# Designing an antibody Fv against an Actinomycetes cupin

The surface this antibody covers is a patch of strands and adjoining loops on a cupin type-2 domain-containing protein from Actinomycetes. It mixes arginines, acidic residues, aromatic rings and exposed backbone.

Target sequence: MSGRYTTNLEMEGVSEGINFGAMMVTVPPGGATDGHSHESAEIWVVDRGTGYVELPNRRMTLRPGTPVEIPARTVHTAFADDAEPLVFLSLWWKRVG

Starting binder: VH: EVQLQESGPSLVKPSQTLSLTCSVTGDSVSRNRYSWIRKFPGNKLEYMGYINVNGKTFYHPSLKSRISITRDTSKNQYYLQLNSVTTEDTATYYCARHLFSYWGQGTSVTVSS VL: DIVLTQSPATLSVTPGDSVSLSCRASQSVDEILHWYQQKSHESPRLLIKYTEMRISGIPSRFSGSGSGTDFTLSINSVETEDFGMYFCQQFYFGLFTFGGGTKLEIK

All structures and binding outcomes here come from computation, and none has been measured. Numbering runs sequentially along each chain rather than following an antibody scheme, and residues labelled heavy-chain or light-chain belong to the binder. Each design is built from the current lead, the best so far, and compared with it.

## Design 1

Problem: Light-chain Ile32, in CDR-L1, rests against target Arg59 and Met60. Is I32E an upgrade?

Solution: No, it is predicted to be a large downgrade. No reliable bound structure emerges, so the new contacts are unknown. Despite the nearby arginine, this spot probably needs nonpolar packing, and burying a charge would be costly.

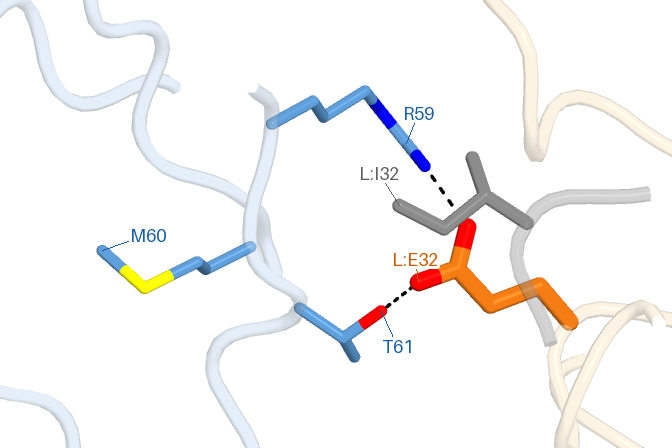
Light-chain I32E, with the old side chain gray, the new one orange, and target Arg59, Met60 and Thr61 blue. In every panel, a dashed line is a polar contact in that particular model; the discussion ignores those that don't recur across predictions.

## Design 2

Problem: Light-chain Glu31, in CDR-L1, hydrogen-bonds to target Thr61 and forms a salt bridge with Arg63. Can you tell me whether E31W improves or worsens binding?

Solution: It worsens predicted binding. The complex cannot be modelled with confidence, but a bulky, neutral indole is plausibly a poor substitute for the carboxylate's polar contacts.

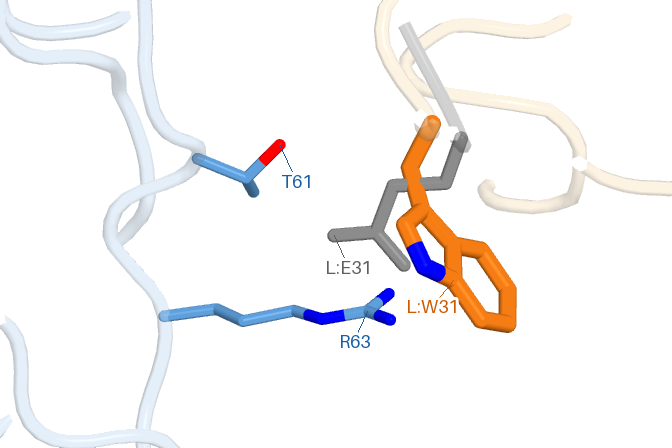
Light-chain E31W beside target Thr61 and Arg63.

## Design 3

Problem: Heavy-chain Asn52, in CDR-H2, has no consistent contact with the target. Is the N52F variant predicted to strengthen or weaken binding?

Solution: Neither; predicted binding stays about the same, and the starting binder remains the current lead. The new ring meets target Ala32, a contact perhaps too peripheral to matter.

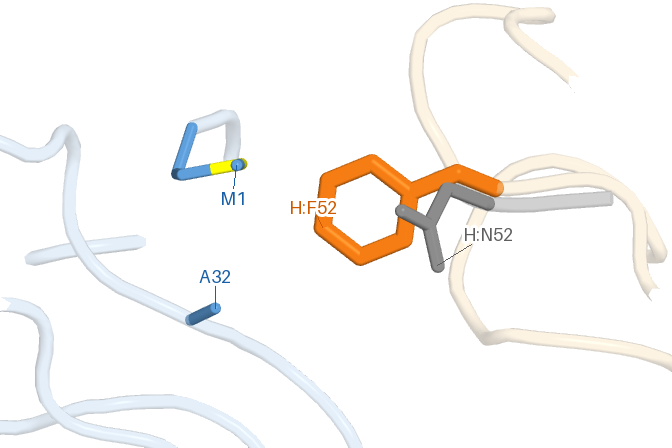
Heavy-chain N52F near target Met1 and Ala32, with the old binder overlaid on the new pose.

## Design 4

Problem: Light-chain Phe93, in CDR-L3, lies against target Asn57. What does F93T do to binding?

Solution: It enhances predicted binding and is carried forward in the current lead. Threonine hydrogen-bonds to the backbone of target Asn57, while light-chain Tyr50 gains packing against target Gly51. A small hydroxyl-bearing side chain likely suits this polar loop better than a hydrophobic ring.

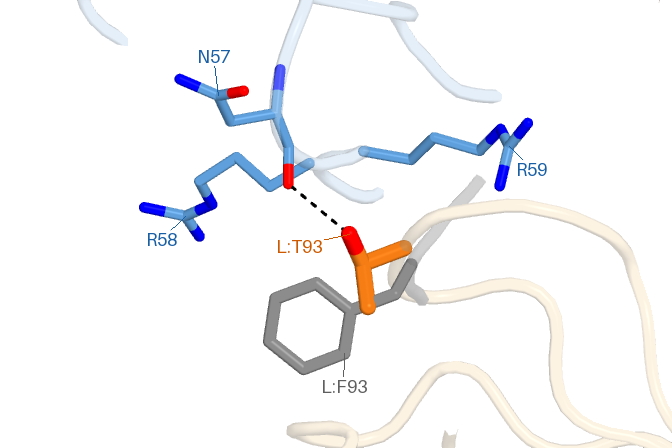
Light-chain F93T beside target Asn57, Arg58 and Arg59.

## Design 5

Problem: Heavy-chain Tyr102, in CDR-H3, leans on target Asp82. In your view, does Y102R make the binder stick better?

Solution: No, modelled binding stays roughly where it was, and tyrosine is kept. Arginine only grazes target Asp82. Opposite charges probably add little when they do not settle into a salt bridge.

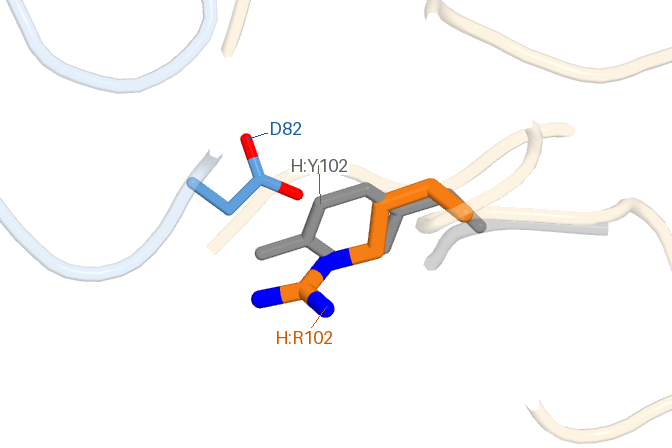
Heavy-chain Y102R beside target Asp82.

## Design 6

Problem: Heavy-chain Leu99, in CDR-H3, sits against target Tyr52 and Asp81 in the current lead. Is L99N an upgrade?

Solution: Yes, a predicted upgrade, and it joins light-chain F93T in the current lead. Asparagine hydrogen-bonds to target Asp81. The benefit may come from that bond or simply from removing a greasy side chain from beside an acidic loop.

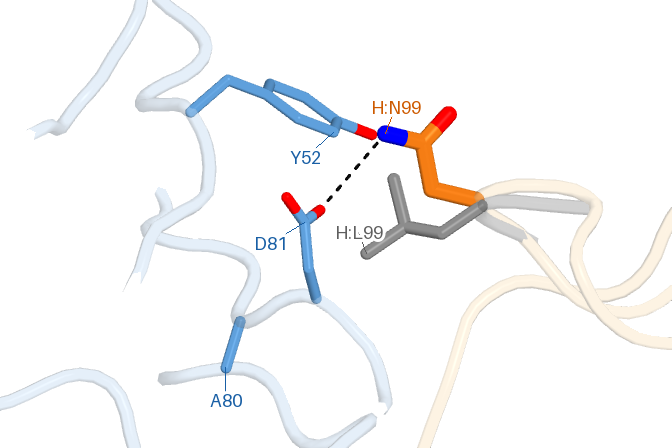
Heavy-chain L99N with target Tyr52, Ala80 and Asp81.

## Design 7

Problem: Light-chain Glu31 now holds a hydrogen bond to target Thr61. Does the charge reversal E31K improve or worsen binding?

Solution: It worsens computed binding. Lysine finds no lasting partner, and the losses elsewhere include a salt bridge between light-chain Asp30 and target Arg58. A positive charge is probably unwelcome along this arginine-rich stretch of the target.

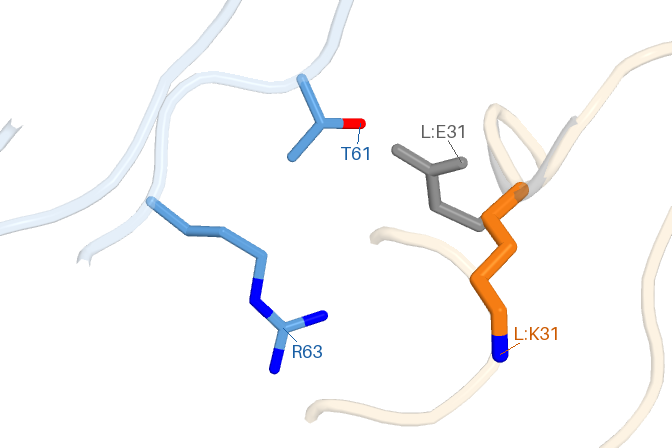
Light-chain E31K near target Thr61 and Arg63.

## Design 8

Problem: Light-chain Gly94, in CDR-L3, hydrogen-bonds through its backbone to target Arg59. Is the G94W variant predicted to strengthen or weaken binding?

Solution: It is predicted to weaken binding greatly. There is no trustworthy pose to inspect. Tryptophan may not fit, or the loop may need a backbone shape that only glycine adopts easily.

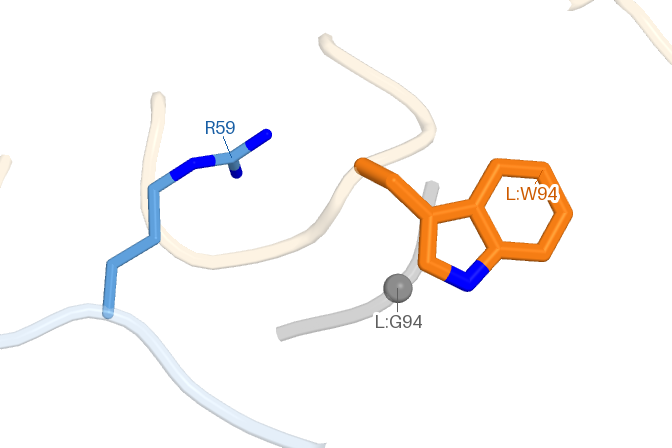
Light-chain G94W with target Arg59.

## Design 9

Problem: Light-chain Tyr50, in CDR-L2, nestles against target Gly51, Thr61 and Asp81, hydrogen-bonding to Asp81 and the Gly51 backbone. Can you explain what Y50Q does to binding?

Solution: It severely impairs predicted binding. Glutamine keeps the bond to target Gly51 and the packing on Thr61, but loses the rest. Heavy-chain Asn99 also loses its bond to target Asp81. A flexible amide apparently cannot span this site as the rigid phenol does.

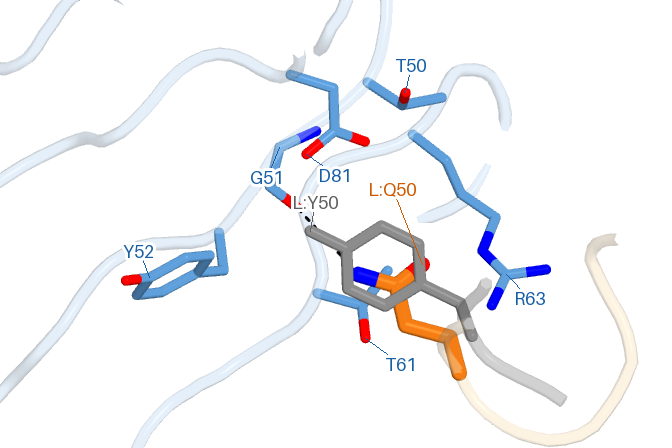
Light-chain Y50Q among target Thr50, Gly51, Tyr52, Thr61, Arg63 and Asp81.

## Design 10

Problem: Light-chain Glu31 accepts a hydrogen bond from target Thr61. I would appreciate your view: does E31I make the binder stick better?

Solution: No, it makes predicted binding worse. Isoleucine touches target Thr61 without bonding to it, and heavy-chain Arg33 and His98 lose their bonds to target Tyr52. With aromatic, basic and aliphatic replacements all falling short, the carboxylate itself seems to matter.

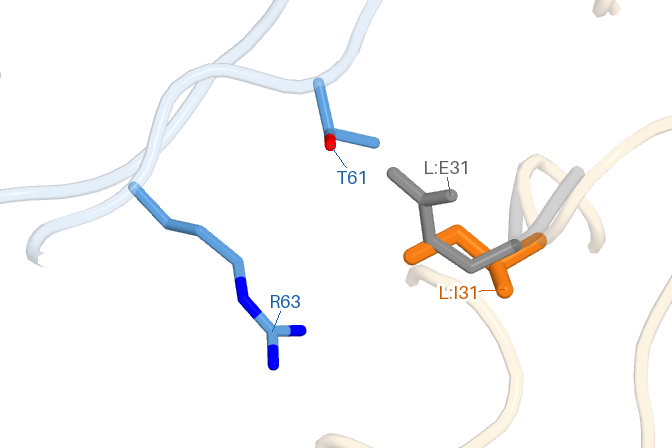
Light-chain E31I beside target Thr61 and Arg63.

## Design 11

Problem: The ring of heavy-chain Tyr102 rests on target Asp82. Is Y102H an upgrade?

Solution: No, the prediction is more of a sidegrade, and it is not kept. Histidine hydrogen-bonds to target Asp82, while heavy-chain His98 trades target Tyr52 for the backbones of Gly30 and Ala80. The new bond may merely offset the lost packing.

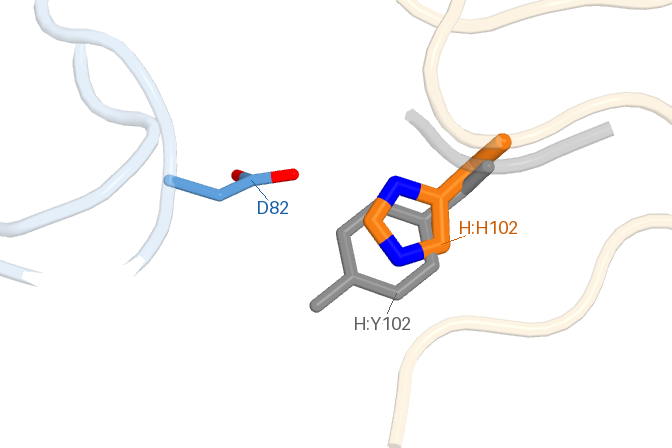
Heavy-chain Y102H beside target Asp82.

## Design 12

Problem: Heavy-chain Asn32, in CDR-H1, hydrogen-bonds to the backbone of target Gly30. Can you tell me whether N32T improves or worsens binding?

Solution: It improves predicted binding and enters the current lead. Threonine keeps the bond and adds packing against target Gly31. Heavy-chain Arg97 and His98 gain bonds to the target backbone at Gly30 and Ala80, respectively, although heavy-chain His98 leaves target Tyr52 and heavy-chain Asn99 releases target Asp81. The compact, branched side chain probably fits more snugly against this glycine-rich loop.

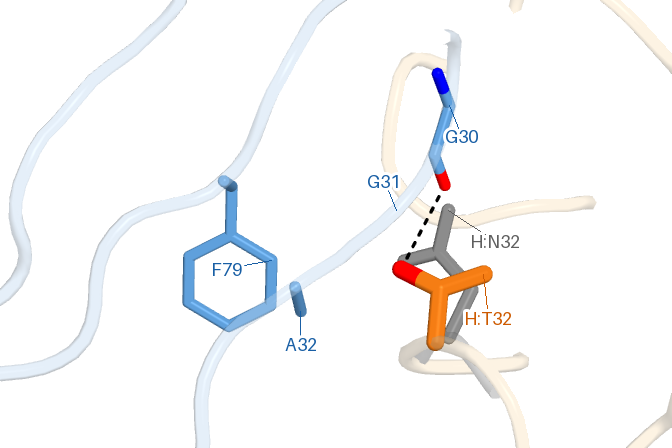
Heavy-chain N32T with target Gly30, Gly31, Ala32 and Phe79.

## Design 13

Problem: Heavy-chain Asn99 now hydrogen-bonds to target Asp82. Is the N99G variant predicted to strengthen or weaken binding?

Solution: Neither; predicted binding holds about level, so asparagine stays. Glycine scarcely reaches target Asp82, while heavy-chain His98 gains packing on target Gly30 and Tyr52. The earlier gain here may therefore owe more to removing leucine than to any particular hydrogen bond.

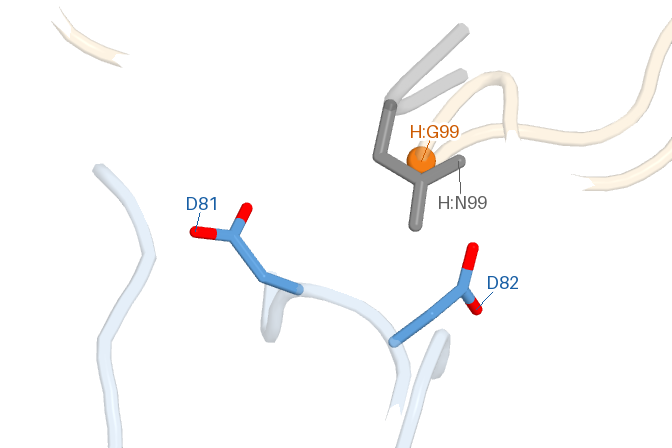
Heavy-chain N99G near target Asp81 and Asp82.

## Design 14

Problem: Light-chain Tyr92, in CDR-L3, lies against target Arg58 and makes a backbone-to-backbone hydrogen bond with Arg59. What does Y92N do to binding?

Solution: It impairs modelled binding. The backbone bond survives, but the packing on target Arg58 disappears, as does the bond from light-chain Thr93 to target Asn57. The ring likely gives the arginine a broad surface to rest on and steadies the binder's loop.

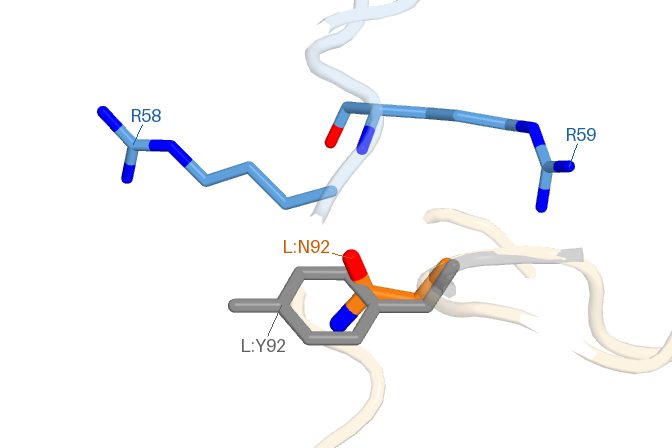
Light-chain Y92N beside target Arg58 and Arg59.

## Design 15

Problem: Light-chain Ile32 now contacts target Met60 and Thr61. Would you say I32L makes the binder stick better?

Solution: No, expected binding stays roughly where it was, and isoleucine remains. Leucine covers the same target residues plus Arg59. Set beside the glutamate result, this suggests that hydrophobic character matters more here than exact branching.

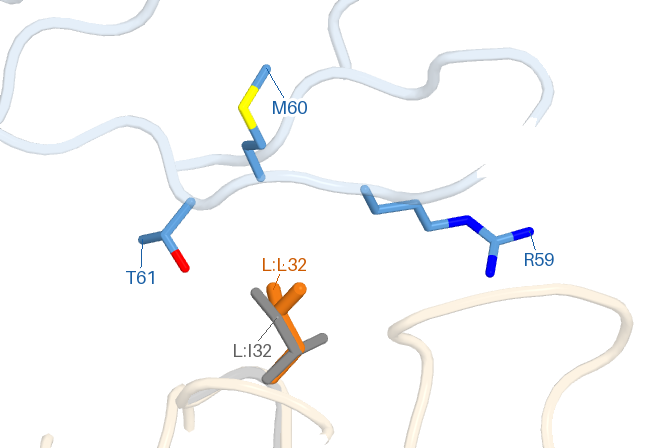
Light-chain I32L with target Arg59, Met60 and Thr61.

## Design 16

Problem: Light-chain Tyr92 supports target Arg58 and pairs its backbone with that of Arg59. Is Y92F an upgrade?

Solution: No, it is a predicted sidegrade, and the current lead stands. Phenylalanine preserves both contacts. Since asparagine falls short here, the useful part of tyrosine appears to be its ring, with the hydroxyl dispensable.

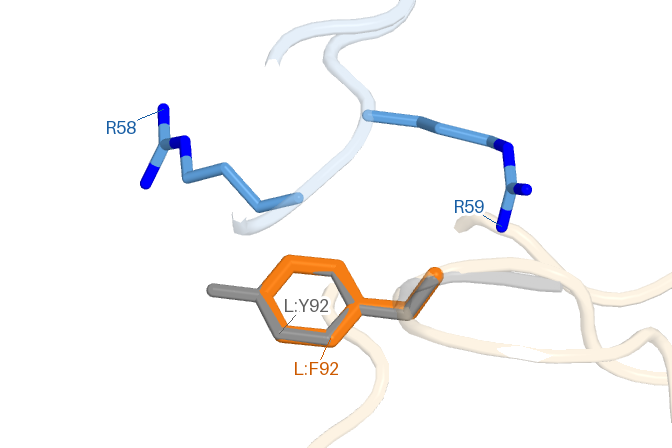
Light-chain Y92F beside target Arg58 and Arg59.

## Design 17

Problem: Light-chain Tyr50 touches target Gly51, Thr61 and Asp81, with hydrogen bonds to Gly51 and Asp81. Does Y50N improve or worsen binding?

Solution: It sharply worsens predicted binding. Asparagine only brushes target Thr61, and heavy-chain Thr32 and His98 lose bonds to the target backbone. The side chain is probably too short to fill the ring's place, with effects that spread to the other chain.

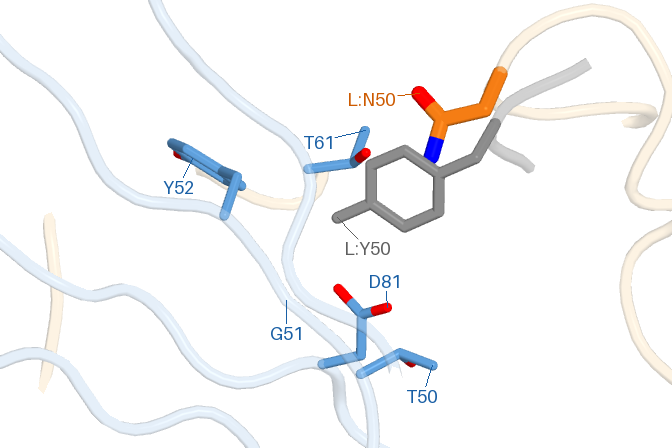
Light-chain Y50N among target Thr50, Gly51, Tyr52, Thr61 and Asp81.

## Design 18

Problem: Light-chain Tyr50 links the target's Gly51 backbone to Asp81 while resting on Thr61. Is the Y50D variant predicted to strengthen or weaken binding?

Solution: It is predicted to weaken it. Aspartate instead touches and hydrogen-bonds to target Tyr52, and light-chain Lys49 and Glu52 lose polar links to target Thr50 and Arg63, respectively. New contacts, including a salt bridge from light-chain Glu31 to target Arg63, may explain why the loss is milder than with either amide.

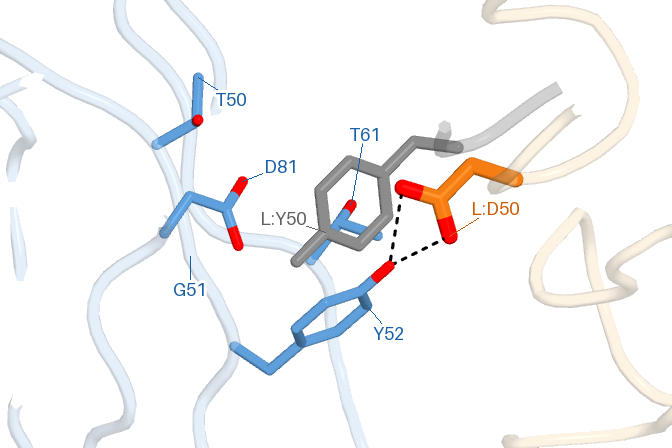
Light-chain Y50D among target Thr50, Gly51, Tyr52, Thr61 and Asp81.

## The overall best design

The best design combines light-chain F93T with heavy-chain N32T+L99N. It is predicted to bind far better than the starting binder, and its interface is modelled with confidence.

Final sequence: VH: EVQLQESGPSLVKPSQTLSLTCSVTGDSVSRTRYSWIRKFPGNKLEYMGYINVNGKTFYHPSLKSRISITRDTSKNQYYLQLNSVTTEDTATYYCARHNFSYWGQGTSVTVSS VL: DIVLTQSPATLSVTPGDSVSLSCRASQSVDEILHWYQQKSHESPRLLIKYTEMRISGIPSRFSGSGSGTDFTLSINSVETEDFGMYFCQQFYTGLFTFGGGTKLEIK

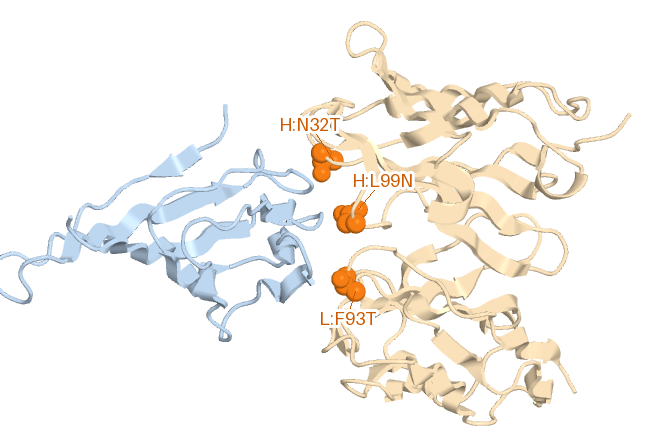
The whole final complex, with the target pale blue, the binder pale orange and the side chains that differ from the start as orange spheres.

## What this target wants from a binder

Along the target's strands, the predictions favor keeping the light-chain anchors. Light-chain Tyr50 bridges target Gly51, Thr61 and Asp81, and none of the smaller polar replacements tried matches it. The light chain also does best with an aromatic ring at position 92 against target Arg58, isoleucine or leucine at 32 against target Met60, glutamate at 31 beside target Thr61, and glycine rather than tryptophan at 94.

At the target's loops, the predictions favor small side chains. Threonine at light-chain 93 and heavy-chain 32 bonds to the target backbone at Asn57 and Gly30, respectively. Asparagine suits heavy-chain 99 beside target Asp81 and Asp82, with glycine doing about as well. Heavy-chain positions 52 and 102 look indifferent to the replacements tried. The final model also has salt bridges from heavy-chain Arg33 and Arg97 to target Glu54 and Asp82, and from light-chain Lys49 and Glu52 to target Asp81 and Arg63, though no design tests them directly.

The predictions argue against removing the rings at light-chain 50 or 92, putting an acid at light-chain 32, giving up the acid at light-chain 31, crowding light-chain 94, or restoring the large hydrophobic side chains at light-chain 93 and heavy-chain 99.